# Editing a nanobody against an ESAT-6-like protein

The target is an ESAT-6-like protein from Bacillota. Its site lies along helices, where exposed leucines sit among charged and polar side chains.

Target sequence: MAEMQIQADPAKLRKIAGDVGSCHKNLLNNLQSSKSQVDSLKGVWTGEAATTFSSSFQKLLDKCDESLKTVAKLENALYESADSYERNEKAVQNEASKLPKLPNNMMR

Starting nanobody: QVQLVESGGGLVQAGGSLRLSCAASGFTIRVLTVAWYRQAPGKEREWVAAIDSDGGSTKYADSVKGRFTISRDNAKNTVYLQMNSLKPEDTAVYYCYVEGLTDYWGQGTQVTVSA

Predicted starting complex, target first:
Amino acid sequence: MAEMQIQADPAKLRKIAGDVGSCHKNLLNNLQSSKSQVDSLKGVWTGEAATTFSSSFQKLLDKCDESLKTVAKLENALYESADSYERNEKAVQNEASKLPKLPNNMMR
Amino acid sequence: QVQLVESGGGLVQAGGSLRLSCAASGFTIRVLTVAWYRQAPGKEREWVAAIDSDGGSTKYADSVKGRFTISRDNAKNTVYLQMNSLKPEDTAVYYCYVEGLTDYWGQGTQVTVSA
């Protein structure tokens, strides 16, 4: 992955991911409520205009669903990035602990 | 690419145990409610268990309460169904379901419990 020009902070990445998750859930809840209200119209509104509206509304829901999936993908990527930075920090620390000792008779 | 993949099914003797997994790839399910459904041959799909996103609250169908446990591991983007004390009546294809505007279903995994 190309390096960003800013310092990565796993805690900040996870905070942002949490905020994105809250937005995702709020959007989902609002759209589910709208869908439920439109579904209730199907019980009292019939005919060609009602069929056309239902088809158009379903197309709108499909686009909104794609947007919600994109938000979920963003949230996932933020968590994965935070995890990756933490693993790299641990790997660097572990490699430093494996540095060989100087030979006994070289400088000491 | 967005996918739900169930795994962990198989053949097991009555009284045995299996653990099913539902792994999401390409998107996170951390804020979403996840459920397990099952469908036996010639029967309608029925709900089995659900786990919400907030605090991990769980619910179970009466037929599996006390025997099945649903859990989630958000770091692995995975939900599990631990099935204990299995009975021949538990034989079915088990499906993962994820909350959304349209129904999200996995492909299913077969569980077969022999007497």
């Amino acid at each position: 992955m190309a390096e960003m020009q800013i310092q990565a902070d796993p805690a900040k990445l996870r905070k942002i991911a949490g905020d994105v998750g809250s937005c995702h859930k709020n959007l989902l809840n609002n759209l589910q409520s709208s869908k439920s209200q439109v579904d209730s119209l199907k019980g009292v509104w019939t005919g060609e205009a009602a069929t056309t509206f239902s088809s158009s509304f379903q197309k709108l829901l499909d686009k909104c669903d794609e947007s919600l999936k994109t938000v979920a993908k963003l949230e996932n990527a933020l968590y994965e990035s935070a995890d990756s930075y933490e693993r790299n920090e641990k790997a660097v620390q572990n490699e430093a602990s494996k540095l060989p000792k100087l030979p006994n008779n070289m400088m000491r | 690419q967005v996918q739900l993949v169930e795994s962990g099914g198989g053949l097991v003797q009555a009284g045995g145990s299996l653990r099913l997994s539902c792994a999401a790839s390409g998107f996170t399910i951390r804020v979403l409610t996840v459920a397990w459904y099952r469908q036996a041959p010639g029967k309608e799909r029925e709900w089995v268990a659900a786990i919400d996103s907030d605090g991990g609250s769980t619910k179970y169908a009466d037929s599996v309460k006390g025997r099945f446990t649903i859990s989630r591991d958000n770091a692995k983007n995975t939900v599990y169904l631990q099935m204990n004390s299995l009975k021949p009546e538990d034989t079915a294809v088990y499906y993962c379901y994820v909350e959304g505007l349209t129904d999200y279903w996995g492909q299913g995994t077969q569980v077969t419990v022999s007497a």

All structures and outcomes here are computed rather than measured, so they may be mistaken. Numbering runs sequentially along each chain, without an antibody scheme.

At the start, the binder's CDR1 loop meets the target around H24 and A72, CDR2 reaches target K25, and CDR3 sets L101 among target L28, L31 and L68. Each step edits the template, meaning the best design so far.

## Step 1: F27Y, L101E and Y104I

What follows from changing F27 in CDR1 along with L101 and Y104 in CDR3? Predicted binding is weaker. Originally F27 rests on target A72, Y104 on target K69, and L101 among the target's leucines. The variant cannot be placed reliably. Burying glutamate's charge among leucines is a plausible cost, though no edit is isolated.

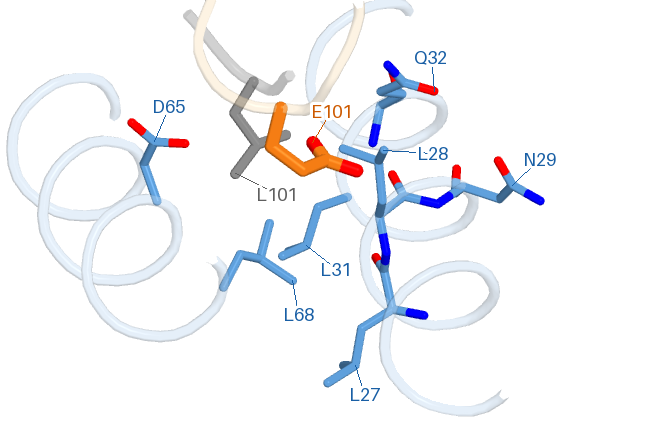
L101E, overlaid on the template's pose near target L28, L31 and L68, with the old side chain gray, the new one orange and target residues blue. In every panel, a dashed line is a polar contact in that particular model; the text follows the consensus of the predictions, so the two can differ.

## Step 2: R30K

Can lysine stand in for arginine in CDR1? The edit is predicted to be deleterious. Binder R30 lies against target Y79, while the lysine's placement is uncertain. Both are positive, so arginine's flat guanidinium group may matter more than charge alone.

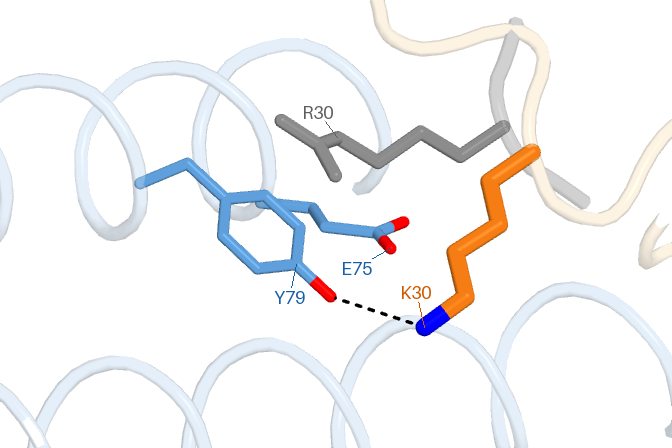
R30K beside target E75 and Y79.

## Step 3: T28L

How does leucine fare at CDR1 position 28? It ranks lower. Binder T28 forms a backbone-to-backbone hydrogen bond with target A72 and nestles against target E75 and N76. No dependable pose emerges with leucine, which may be too bulky for this polar spot.

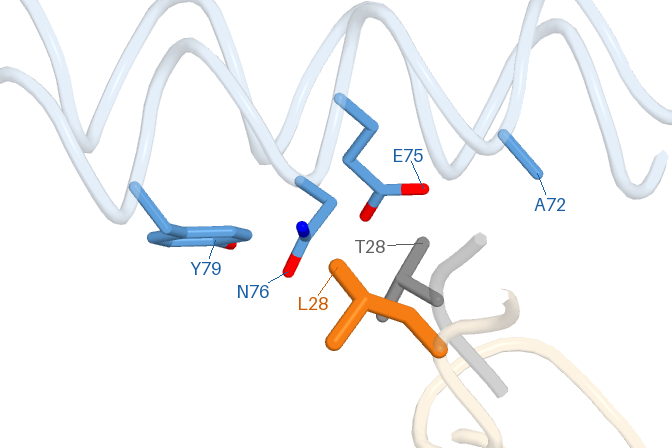
T28L with target A72, E75, N76 and Y79.

## Step 4: G26Y

What happens when a CDR1 glycine becomes tyrosine? Predicted binding is stronger, and G26Y enters the template. Glycine grazes target K73, and tyrosine only brushes target K73 and N76, which hardly explains the gain. Binder F27 now also reaches target K69, so the effect may come through loop shape.

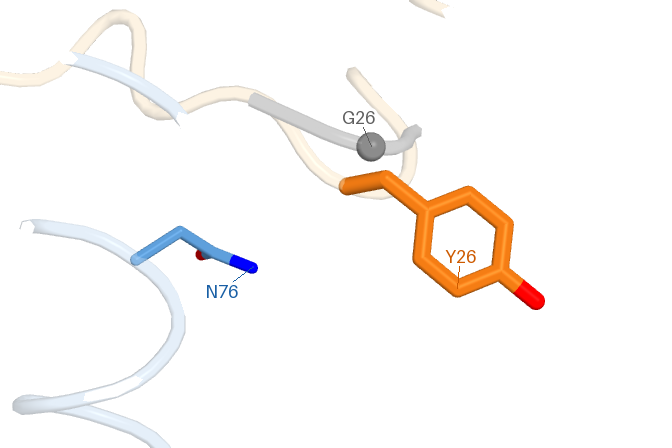
G26Y near target N76.

## Step 5: Y26N, V31A and L32G

What comes of shrinking three CDR1 side chains? The design ranks far lower, with no trustworthy pose. In the template, Y26 is peripheral, V31 covers target G21 and H24 and has a backbone hydrogen bond with target K25, and L32 leans on target H24. Trimming them probably removes useful packing, but their effects cannot be separated.

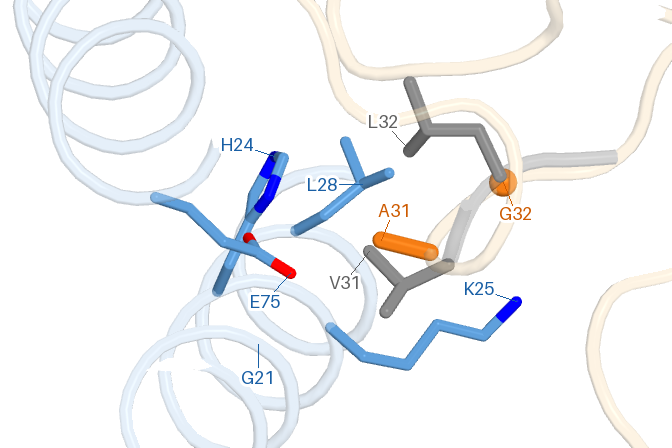
V31A and L32G, overlaid on the template's pose near target G21, H24 and K25.

## Step 6: T28S

Does removing a methyl group at binder position 28 matter? The edit is predicted to be beneficial and is carried forward. Serine keeps the backbone bond with target A72, gives up packing against it, and adds a hydrogen bond to target E75. Binder V31 also settles against target K25. The smaller side chain may aim its hydroxyl more easily at the carboxylate.

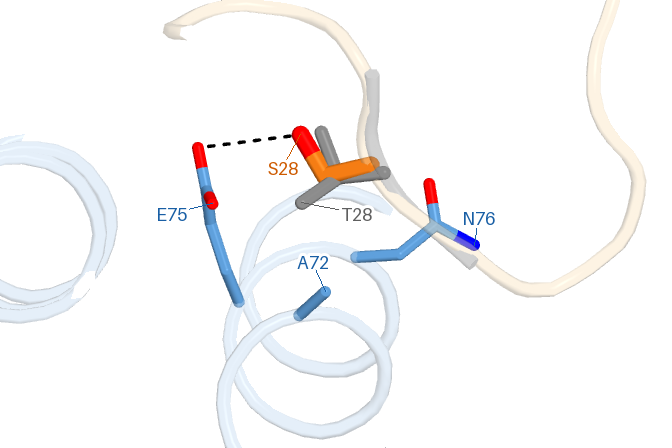
T28S with target A72, E75 and N76.

## Step 7: L32F

What does an aromatic ring do at CDR1 position 32? Predicted binding is much weaker. Leucine touches target H24; phenylalanine adds target L28, and binder D54 gains a salt bridge with target K25. However, binder F27 leaves target K69, and binder S28 and R30 lose their hydrogen bonds to target E75 and N76. The ring seems to gain contact by displacing its own loop.

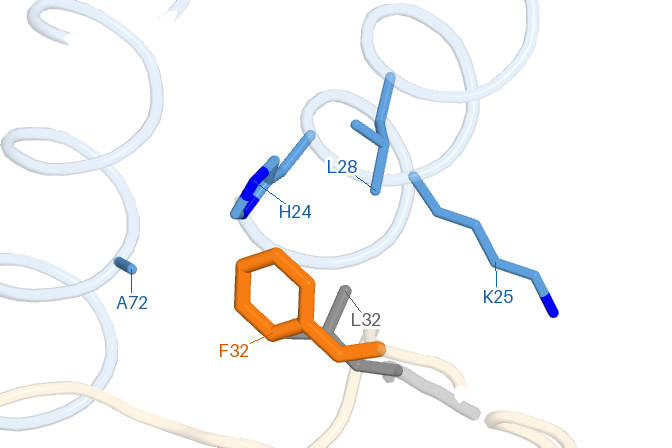
L32F with target H24, K25, L28 and A72.

## Step 8: S28H

Can histidine take over from serine in CDR1? The swap is predicted to be strongly deleterious. Serine bonds with target A72 and E75, whereas the variant has no reliable placement. Histidine can also form hydrogen bonds, so its size is the likelier problem.

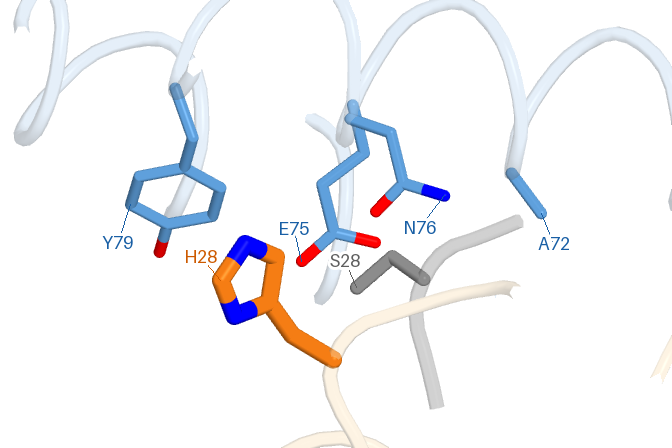
S28H beside target A72, E75 and N76.

## Step 9: Y26G, S28T and T102K

What if CDR1 reverts to its starting sequence while CDR3 gains a lysine? The combination ranks far lower. It undoes two favorable edits, including the serine that bonds to target E75, and replaces a threonine that only skims target D65. With the pose unresolved and the edits combined, lysine's own effect is unknown.

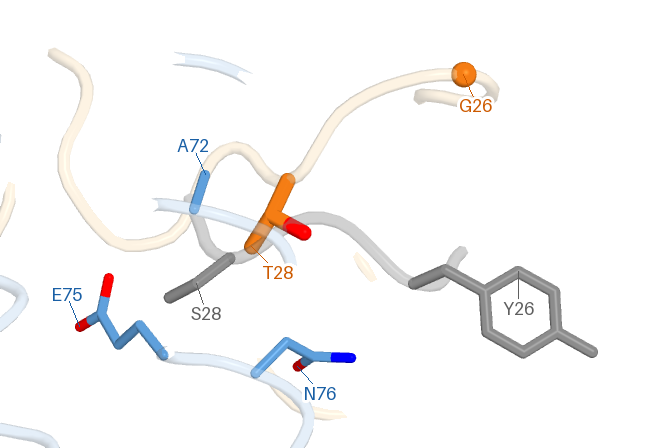
S28T and Y26G with target A72, E75 and N76.

## Step 10: F27L, S28R and E99D

How do two CDR1 edits combine with a shorter acid in CDR3? Predicted binding is far weaker. In the template, F27 lies on target K69 and A72, S28 bonds to target E75, and E99 touches target L28. The new contacts are uncertain. Crowding by arginine would fit earlier results at position 28, but either other edit could contribute.

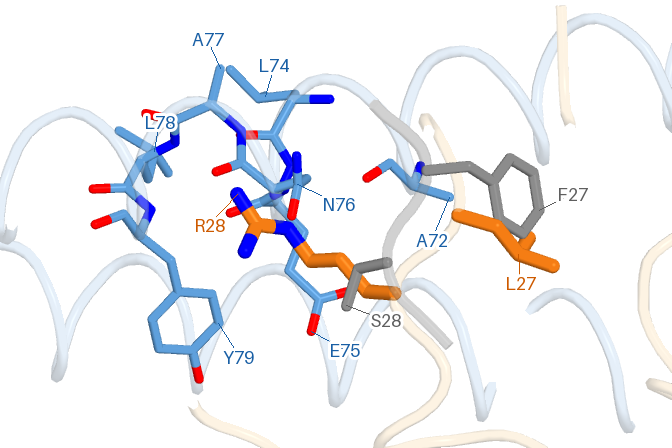
S28R and F27L, overlaid on the template's pose near target A72, E75 and N76.

## Step 11: G100L, T102K and D103E

What results from rewriting CDR3 around L101? The design ranks higher, and all three edits join the template. Where glycine made only glancing contact, L100 packs against target L28 and L68 and has a backbone hydrogen bond with target Q32. K102 forms a salt bridge with target D62 and a backbone hydrogen bond with target D65. Neither acid at binder position 103 makes lasting contact.

Elsewhere, binder L101 gains packing with target L61 and a backbone bond with target D65, binder D54 pairs with target K25, and binder L32 leaves target H24. Covering leucines and matching charges plausibly both help, though no edit can be credited alone.

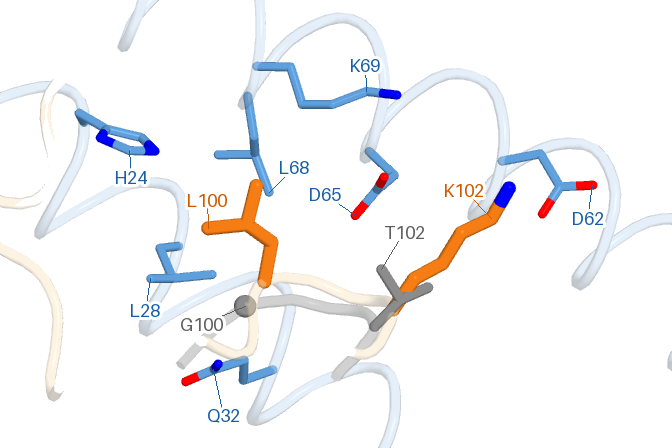
G100L and T102K with target L28, Q32, D62, D65 and L68.

## Step 12: F27Y

What does a hydroxyl on this CDR1 ring change? It is predicted to be deleterious. Tyrosine keeps target K69 and A72, reaches target L68, and hydrogen-bonds to target H24. Yet binder S28 loses its bonds to target A72 and E75, and framework V2 leaves target K69. Accommodating the hydroxyl may pull the loop from more valuable contacts.

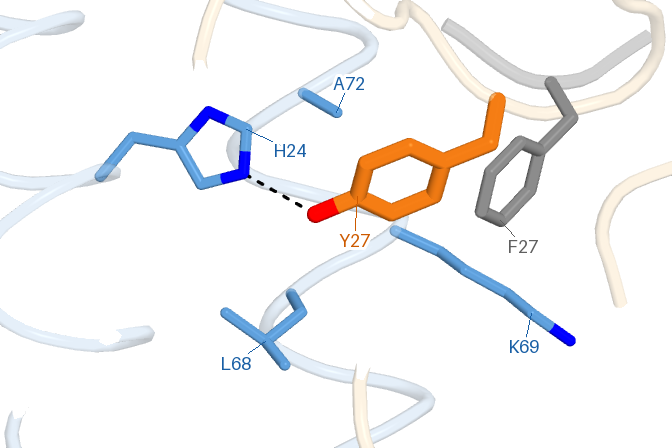
F27Y, with the old binder overlaid on the new pose, near target H24, L68, K69 and A72.

## Step 13: F27W, V31W and K102H

How do two tryptophans in CDR1 and a histidine in CDR3 fare? Together they are predicted to be neutral, and the template stays. W27 keeps target A72 and trades target K69 for K73. W31 keeps target G21 and K25, exchanging target H24 for G18 and S22. H102 replaces the salt bridge to target D62 with a hydrogen bond. Each edit may be tolerated, or gains may offset losses.

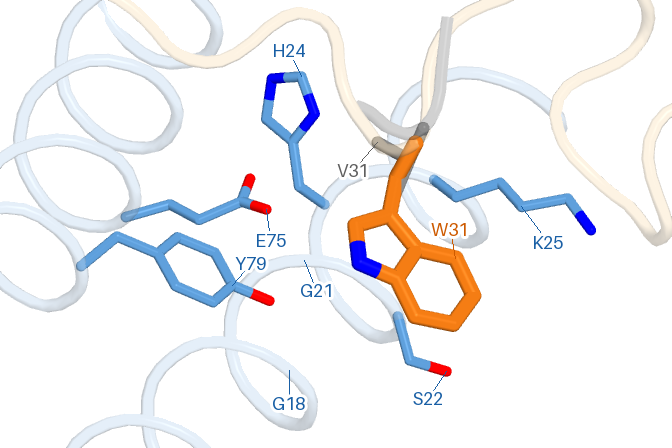
V31W with target G18, G21, S22, H24 and K25.

## Step 14: S28L, L100T and L101W

What if CDR1 gains a leucine while CDR3 exchanges both of its own? The variant ranks far lower and cannot be positioned with confidence. It removes the hydroxyl that bonds to target E75, puts polar threonine where leucine covered target L28 and L68, and enlarges the residue seated among target L31, L61 and C64. Any of these could be costly.

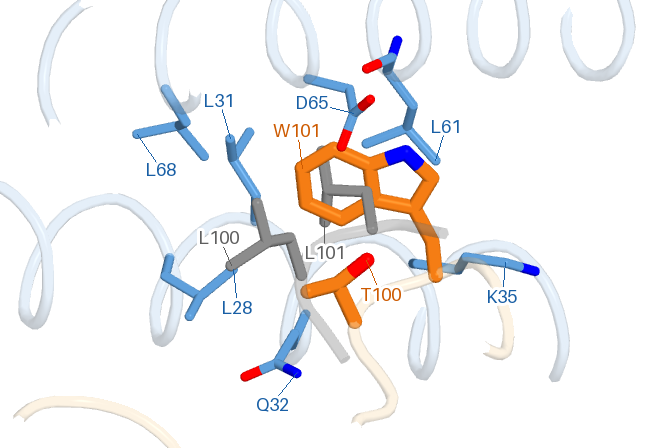
L101W and L100T with target L28, L31, Q32, L61 and L68.

## Step 15: S28T, L100G and K102R

What happens when two starting residues return alongside an arginine in CDR3? Predicted binding is much weaker. R102 forms salt bridges with target D62 and D65, but G100 no longer covers target L28 and L68. T28 bonds to target H24 and E75 while losing the backbone bond to target A72, and binder F27 lifts off target K69 and A72. The extra charge pairing apparently cannot offset these losses.

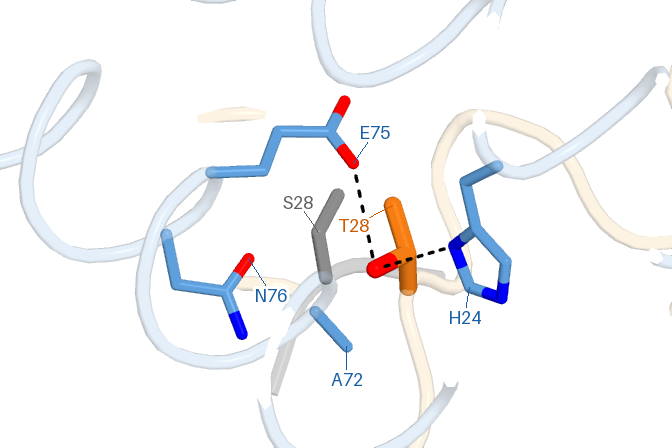
S28T with target H24, A72, E75 and N76.

## Step 16: R30Y

Can tyrosine replace the CDR1 arginine? This edit is predicted to be strongly deleterious. Binder R30 hydrogen-bonds to target N76 and lies against target Y79; tyrosine's contacts remain undetermined. Since lysine also ranks lower, the position may depend on arginine's combination of reach, flatness and hydrogen-bond donors.

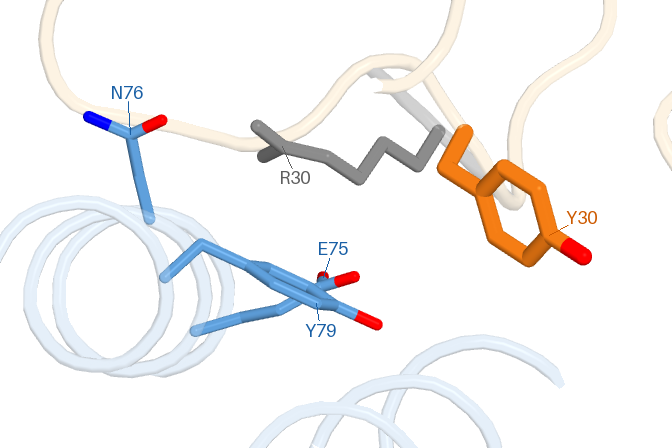
R30Y, overlaid on the template's pose near target E75, N76 and Y79.

## The final design: G26Y, T28S, G100L, T102K and D103E

The best design is the template from step 11. It ranks far higher than the start, and its interface is predicted with confidence.

Final sequence: QVQLVESGGGLVQAGGSLRLSCAASYFSIRVLTVAWYRQAPGKEREWVAAIDSDGGSTKYADSVKGRFTISRDNAKNTVYLQMNSLKPEDTAVYYCYVELLKEYWGQGTQVTVSA

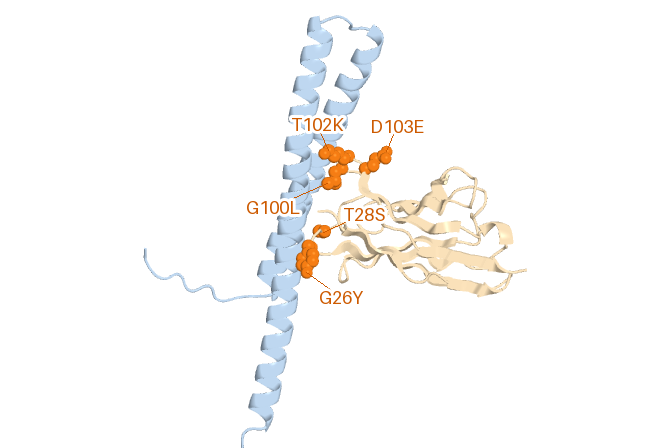
The final complex, with the target pale blue, the binder pale orange and side chains that differ from the start as orange spheres.

## What this target wants

In CDR1, the predictions favor phenylalanine at 27 against target K69 and A72, a small serine at 28 bonded to target A72 and E75, and arginine at 30 beside target N76 and Y79. Tyrosine is preferred over glycine at 26 despite little direct contact. Binder V31 supplies packing near target K25, which polar S53 and acidic D54 engage from CDR2.

In CDR3, they favor leucines at 100 and 101 on the target's leucine patch, with lysine at 102 facing target D62 and D65, although this evidence comes from combined edits.

The predictions argue against bulk at binder position 28, replacing R30, tyrosine at 27, phenylalanine at 32, and combinations that remove the CDR3 leucines. Designs that gain contacts while losing CDR1's hydrogen bonds to target A72, E75 or N76 rank lower.